How does a binder grip helices that offer little to hold? This site on Immunity protein 51 is rich in alanines, whose short side chains lie among larger hydrophobic and charged residues. A binder must cover the nonpolar surface while leaving nearby charges paired or exposed to water. Here the binder is a nanobody, with three binding loops, CDR1 to CDR3.

Target sequence: MTEAIDHADLAPLSLFDTSPGNYSLILSDNHFAEAADLFEAAGQEVSGYCWDAVAHTAVRVHAPELADRIGGFDPEAGMMCVYGNDEAALRELGLILSGAFHDRAKLAALIEVTDPGDWD

Starting nanobody: QVQLQESGGGLVQAGGSLRLSCAASGNTSNIVLSGWYRQAPGKEREFVAGILRSGGTFYADSVKGRFTISRDNAKNTVYLQMNSLKPEDTAVYYCAVYDLELLYNSDDDAYWGQGTQVTVSS

The predicted pose of the binder on its target:
Amino acid sequence: MTEAIDHADLAPLSLFDTSPGNYSLILSDNHFAEAADLFEAAGQEVSGYCWDAVAHTAVRVHAPELADRIGGFDPEAGMMCVYGNDEAALRELGLILSGAFHDRAKLAALIEVTDPGDWD
Amino acid sequence: QVQLQESGGGLVQAGGSLRLSCAASGNTSNIVLSGWYRQAPGKEREFVAGILRSGGTFYADSVKGRFTISRDNAKNTVYLQMNSLKPEDTAVYYCAVYDLELLYNSDDDAYWGQGTQVTVSS
């Protein structure tokens, strides 16, 4: 893991360069409690997999052009992770997810429109 | 387009109750979340309560246990039952709905009602 490139405007998400030309956007479990009730309202126990589902939804709903610019999704129970070689694409997704993190109604709306299959 | 009309505001003594209504008209088939916000003089608008299309509810900490959001789908109307009212609840209350088309816009906002005044006197 390398040092974060710039994360102040992406908080609480972090964007790292993991090797030359490769980047990861993450959200760690120390930030999961704040939205736990919104996920619970939708029948989900908050986790990195839950935030991964929201990230897929955010791409589909807000920025579908990013789908071809993201390398992949690699969530764990304790961490959401989206990776790729296009820093600007990951930064744009990070800004969208940061915005949703700080706007309970927007996050709740993304959760509500998440495809049911993405929770599993 | 969705149009929202709030009603039920007014003046009430502390400890009292009010029930706000928000009737939605227009193309309501894409609404995924309905909610209430409030704005007191000199303060920013703040979230109060929300109800998901799927029926789940969530609340701001300041109103939990006192306020209840509910919905009547046949009437396309969302309600906010406000009990144990305090002077701090005095604000203009706004109904808001989020729909799929607005979610696809990076600058999107909800559809908003005009607001209804709630005043809680001591």
């Amino acid at each position: 893991m390398t040092e974060a490139i710039d994360h102040a405007d992406l908080a609480p998400l972090s964007l790292f360069d993991t090797s030359p030309g490769n980047y990861s956007l993450i959200l760690s479990d120390n930030h999961f409690a704040e939205a736990a009730d919104l996920f619970e309202a939708a029948g989900q126990e908050v986790s990195g997999y839950c935030w991964d589902a929201v990230a897929h939804t955010a791409v589909r709903v807000h920025a579908p052009e990013l789908a071809d610019r993201i390398g992949g999704f690699d969530p764990e129970a304790g961490m959401m992770c989206v990776y790729g070689n296009d820093e600007a694409a990951l930064r744009e997704l990070g800004l969208i997810l940061s915005g949703a993190f700080h706007d309970r109604a927007k996050l709740a709306a993304l959760i509500e429109v998440t495809d049911p299959g993405d929770w599993d | 387009q969705v149009q929202l009309q709030e009603s039920g505001g007014g003046l009430v003594q502390a400890g009292g109750s009010l029930r706000l209504s928000c009737a939605a008209s227009g193309n309501t088939s894409n609404i995924v979340l309905s909610g209430w916000y409030r704005q007191a003089p000199g303060k920013e608008r703040e979230f109060v309560a929300g109800i998901l299309r799927s029926g789940g509810t969530f609340y701001a900490d300041s109103v939990k246990g006192r306020f209840t959001i509910s919905r009547d789908n046949a009437k396309n109307t969302v309600y906010l039952q406000m009990n144990s009212l305090k002077p701090e609840d005095t604000a203009v209350y706004y109904c808001a709905v989020y729909d799929l088309e607005l979610l696809y816009n990076s600058d999107d906002d909800a559809y908003w009602g005009q607001g209804t005044q709630v005043t809680v006197s001591s």

All structures and binding effects below are computational estimates, and only experiments could confirm them. Numbering runs sequentially along each chain rather than following an antibody scheme.

## Mutant 1

Q: What do p.Val32Ile and p.Leu33Ala in CDR1 do to the starting nanobody?

A: Computed binding goes down. Ile32 keeps valine's contact with target Val113 and adds Ala109, but Ala33 loses leucine's hold on target Ala105 and Ala109. Alanine is probably too short to reach them. Neither replacement is kept.

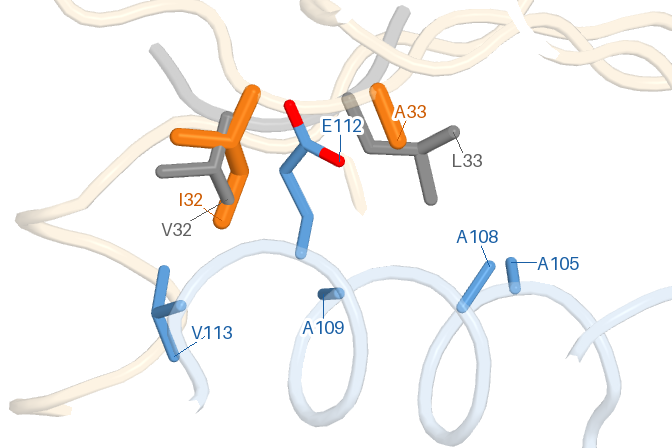
Replacements p.Val32Ile and p.Leu33Ala, with old side chains gray, new ones orange, and target residues, including Ala105, Ala109 and Val113, blue. Dashes in these pictures mark polar contacts in a single prediction; the text counts only contacts that most of the models share.

## Mutant 2

Q: How do p.Gly56His and p.Phe58Gln in CDR2 fare?

A: The mutant underperforms badly in silico and is dropped. Originally, Gly56 grazes target Ala41 while Phe58 rests on target Leu38 and Ala108; afterwards, the nanobody cannot be placed reliably. Crowding at 56 or lost aromatic packing at 58 could be responsible.

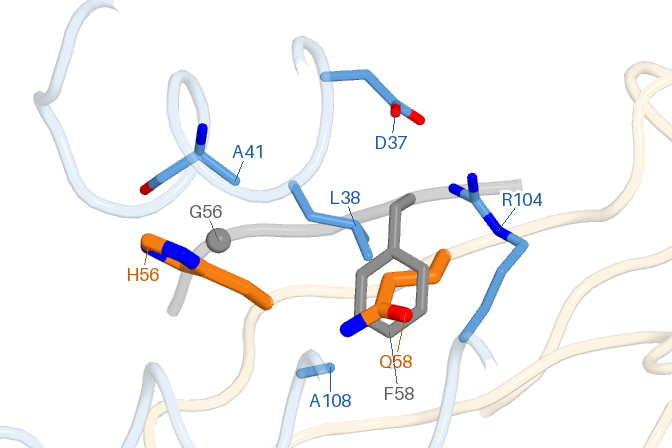
Replacements p.Gly56His and p.Phe58Gln with target Leu38, Ala41 and Ala108.

## Mutant 3

Q: What follows from p.Leu52Arg and p.Arg53Ser, also in CDR2?

A: Computed binding goes down sharply, so the starting design stays. Leu52 lies against target Ala41, Ala42, Ala108 and Glu112, and the Arg53 backbone hydrogen-bonds to that glutamate. The mutant yields no dependable complex, perhaps because charged Arg52 suits the alanine patch poorly.

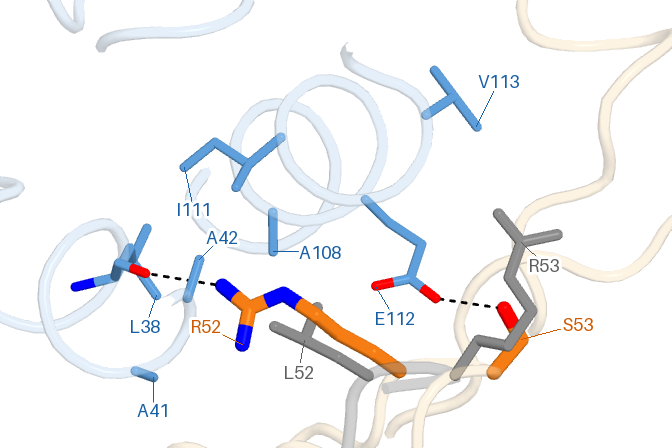
Replacements p.Leu52Arg and p.Arg53Ser with target Ala41, Ala42 and Glu112.

## Mutant 4

Q: What happens when CDR3 receives p.Leu100Ala, p.Leu103Asn and p.Tyr104Phe?

A: This set underperforms in silico and is discarded. Ala100 only brushes target Val113, Asn103 gives up leucine's contacts with target Val61 and Val113, and the ring at 104 shifts from target Val61 to Leu110. Reduced hydrophobic coverage is a plausible cause.

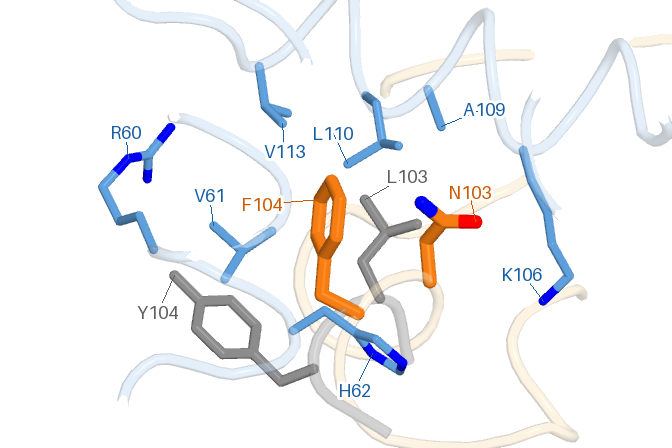
Replacements p.Leu103Asn and p.Tyr104Phe with target Val61, Leu110 and Val113.

## Mutant 5

Q: How does p.Phe58Tyr in CDR2 fare alongside p.Asp109Tyr in CDR3?

A: Computed binding goes up, making this the best design so far. The ring at 58 keeps target Leu38 and trades Ala108 for Ala41. Where aspartate has no stable contact, Tyr109 hydrogen-bonds to target Asp103 and leans on Lys106. Binder Arg53 gains a salt bridge to target Glu112, although binder Leu33 and Leu52 lose some packing. Either tyrosine may supply the benefit.

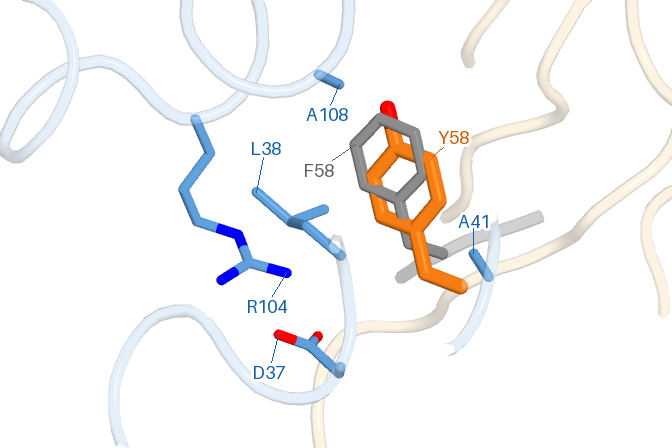
Replacement p.Phe58Tyr with target Leu38, Ala41 and Ala108.

## Mutant 6

Q: With both tyrosines carried forward, what do p.Val32Ile and p.Leu52Arg do?

A: Computed binding goes down steeply, and both are rejected. Beforehand, Val32 touches target Ala109 and Val113, and Leu52 meets target Ala41, Ala42 and Glu112. Afterwards no trustworthy arrangement emerges, as in mutant 3, casting suspicion on their shared Arg52.

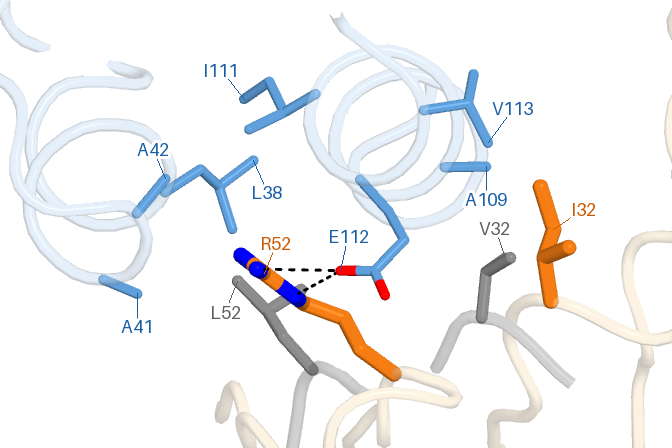
Replacements p.Val32Ile and p.Leu52Arg with target Ala41, Ala42 and Val113.

## Mutant 7

Q: What is the effect of p.Val32His with p.Leu103Thr?

A: The pair greatly underperforms in silico and is set aside. Val32 covers target Ala109 and Val113, and Leu103 covers target Val61, His62 and Ala109. More polar side chains may suit these surfaces less well, but the mutant's placement is too uncertain to assign contacts.

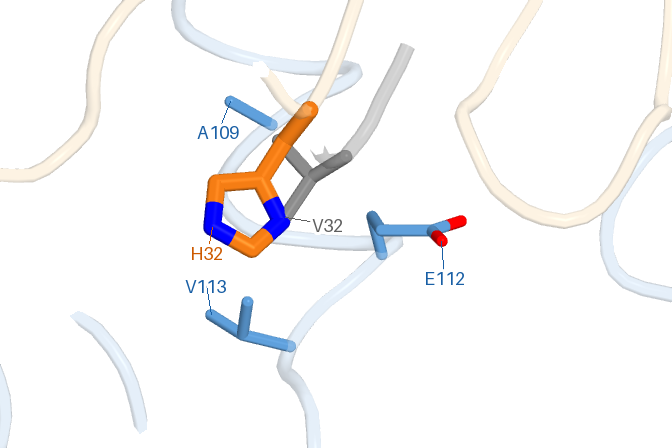
Replacement p.Val32His with target Ala109, Glu112 and Val113.

## Mutant 8

Q: How do p.Arg53Phe and p.Leu103Phe compare with the best design so far?

A: They underperform in silico and are not retained. Phe53 merely skims target Glu112, losing arginine's salt bridge and backbone hydrogen bond. Phe103 keeps leucine's partners and adds target Lys106 and Leu110, which apparently fails to compensate.

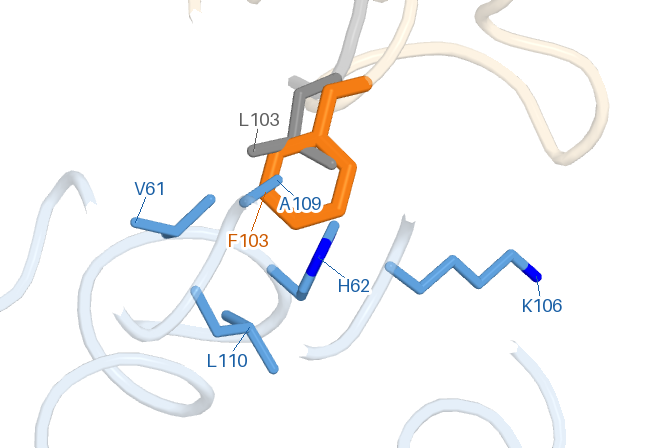
Replacement p.Leu103Phe with target Val61, His62, Lys106 and Leu110.

## Mutant 9

Q: What if p.Leu103Phe comes with p.Tyr104Phe instead?

A: Computed binding again goes down, so neither stays. Phe103 makes the same wider contacts, and the ring at 104 remains on target Val61. Binder Leu52 regains target Ala108, but Val32 loses target Val113 and Arg53 loses its backbone bond to target Glu112. The bulkier Phe103 may displace the other loops.

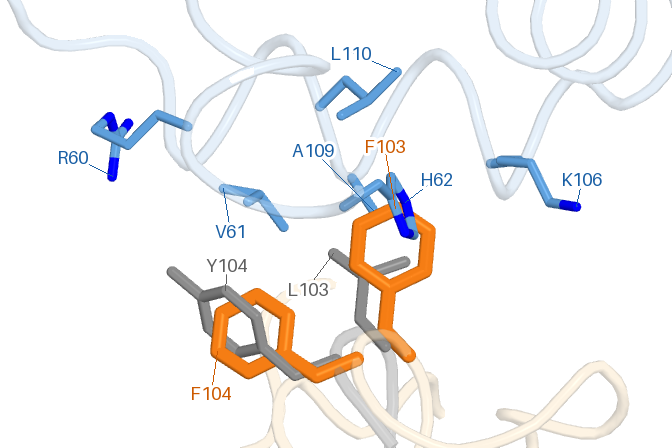
Replacements p.Leu103Phe and p.Tyr104Phe with target Val61, His62 and Leu110.

## Mutant 10

Q: What do p.Arg53Ser in CDR2 and p.Asp108Ser in CDR3 bring?

A: The mutant outperforms the best design so far in silico and takes its place. Ser53 keeps the backbone bond to target Glu112 and exchanges the salt bridge for a hydrogen bond. Binder position 108 has no lasting contact before or after. Tyr98 gains target Ala109, and Leu103 gains target Lys106 and Leu110, while Tyr109 leaves that lysine. The serines' contributions cannot be separated.

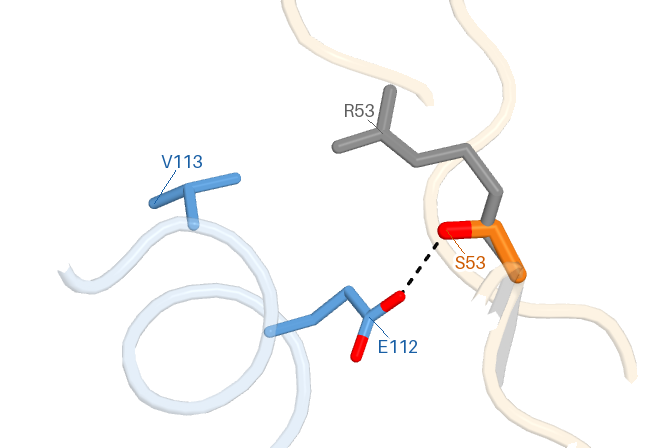
Replacement p.Arg53Ser with target Glu112 and Val113.

## Mutant 11

Q: On this new background, how do p.Ser54Arg and p.Glu101Arg fare?

A: Computed binding goes down heavily, and the pair is dropped. Arg54 keeps serine's backbone bond to target Glu112 and adds packing, a salt bridge and a bond to the glutamate's backbone. Position 101 in CDR3 has no steady partner either way, and Tyr98 loses target Ala109. These contacts do not explain so large a fall.

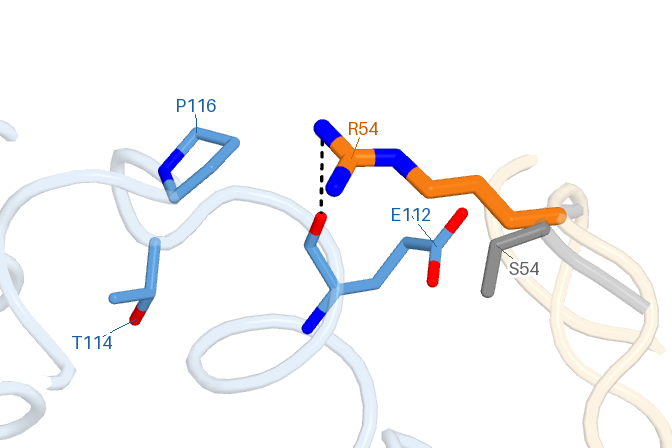
Replacement p.Ser54Arg with target Glu112, Thr114 and Pro116.

## Mutant 12

Q: What results from the aromatic replacements p.Leu33Tyr and p.Leu52Phe?

A: This mutant severely underperforms in silico and is abandoned. Leu33 sits on target Ala108 and Ala109, and Leu52 on target Ala41, Ala42 and Glu112. With the rings, no credible bound structure appears, possibly because these close approaches to the helices leave too little room.

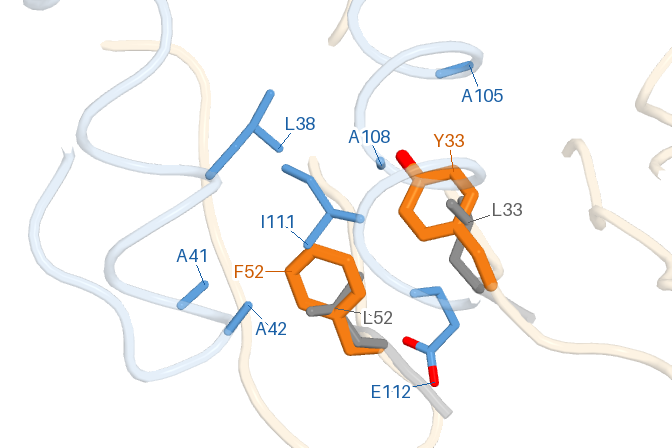
Replacements p.Leu33Tyr and p.Leu52Phe with target Ala41, Ala42 and Ala108.

## Mutant 13

Q: How does the design respond to p.Leu103Trp and p.Tyr104Phe?

A: Computed binding goes down by a wide margin, and neither is kept. Trp103 retains target Lys106 and Leu110 but loses Val61, Ala109 and Val113, while Phe104 adds target His62 to Val61. Despite some new packing elsewhere, Ser53 loses its backbone bond to target Glu112. As in mutant 9, bulk at 103 may unsettle CDR2.

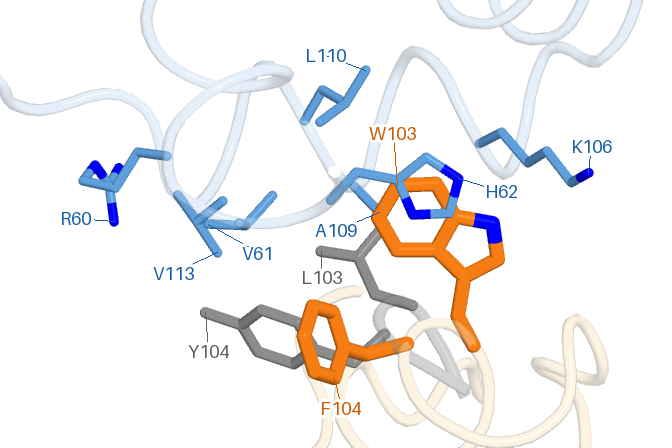
Replacements p.Leu103Trp and p.Tyr104Phe with target Val61, Lys106 and Leu110.

## Mutant 14

Q: What happens with p.Leu33Val, p.Ser54Arg and p.Ala110Pro, one in each loop?

A: Computed binding goes up, and all three are carried forward. Val33 preserves leucine's packing on target Ala108 and Ala109, Arg54 engages target Glu112 as in mutant 11, and Pro110 newly grazes target Ala105. Tyr58 reaches target Asp37, and Leu103 and Ser106 engage target His62, though Leu103 leaves target Lys106. No replacement earns sole credit, but Arg54's presence suggests that mutant 11 suffers from Arg101 or from that pairing.

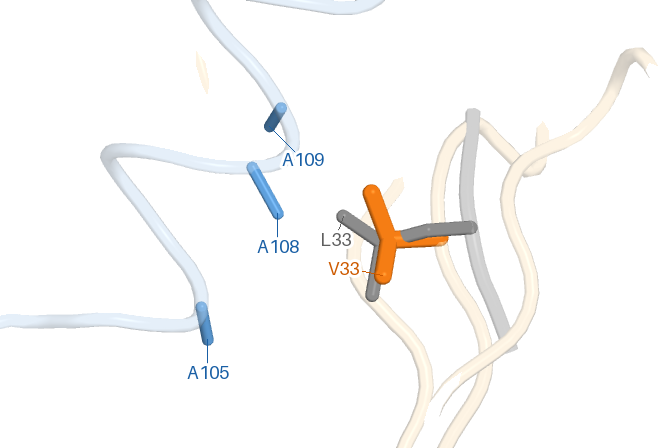
Replacement p.Leu33Val with target Ala105, Ala108 and Ala109.

## Mutant 15

Q: What do p.Gly56Trp, p.Tyr98Trp and p.Leu103Tyr do together?

A: They underperform drastically in silico and are rejected. Gly56 lightly touches target Ala41, Tyr98 lies over target Ala105, Lys106 and Ala109, and Leu103 nestles among target Val61, Ala109, Leu110 and Val113. Enlarging all three leaves no reliable model of the complex, plausibly through crowding.

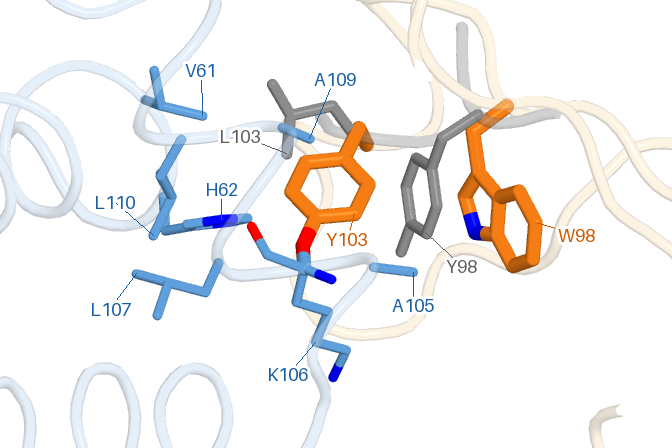
Replacements p.Tyr98Trp and p.Leu103Tyr with target Val61, Ala105 and Ala109.

## Mutant 16

Q: How do p.Leu100Trp and p.Asn105Ser in CDR3 fare?

A: Computed binding goes down, so neither is adopted. Trp100 firms up leucine's faint contact with target Val113, and Ser105, unlike asparagine, brushes target His62 and Lys106. Ser53 gains packing on target Glu112, while Ser106 loses target His62. These mixed changes offer no clear explanation.

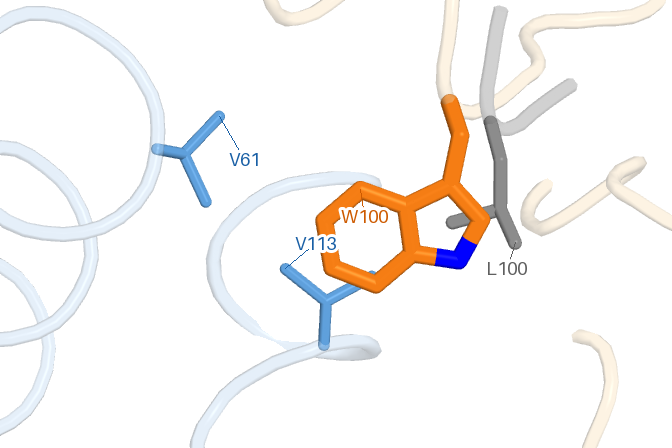
Replacement p.Leu100Trp with target Val61 and Val113.

## What this target wants

The best design overall is mutant 14, which far outperforms the start in silico and has a confidently predicted interface. It carries p.Leu33Val, p.Arg53Ser, p.Ser54Arg, p.Phe58Tyr, p.Asp108Ser, p.Asp109Tyr and p.Ala110Pro.

Final sequence: QVQLQESGGGLVQAGGSLRLSCAASGNTSNIVVSGWYRQAPGKEREFVAGILSRGGTYYADSVKGRFTISRDNAKNTVYLQMNSLKPEDTAVYYCAVYDLELLYNSDSYPYWGQGTQVTVSS

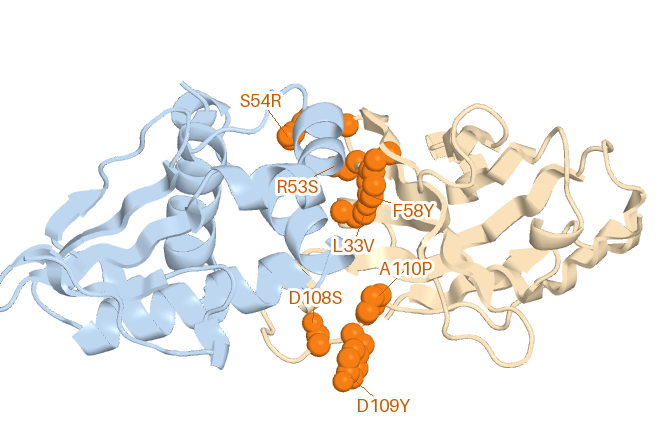
The final complex, with the target pale blue, the binder pale orange and side chains that differ from the start as orange spheres.

The predictions favor moderately sized aliphatic side chains against the helices: valines at binder positions 32 and 33 around target Ala109, leucine at 52 on target Ala41 and Ala42, and leucine at 103 between target Val61 and Val113. Tyrosines suit binder positions 58, 98 and 104, covering target Leu38, Ala105 and Val61 respectively. The polar anchor is target Glu112, held by hydrogen bonds from binder Ser53 and Arg54 and a salt bridge from the latter.

The predictions disfavor designs with arginine or phenylalanine at binder position 52, alanine or tyrosine at 33, bulky residues at 56, arginine at 101, and polar or aromatic side chains at 103. Because every replacement is tested alongside others, these preferences remain inferences.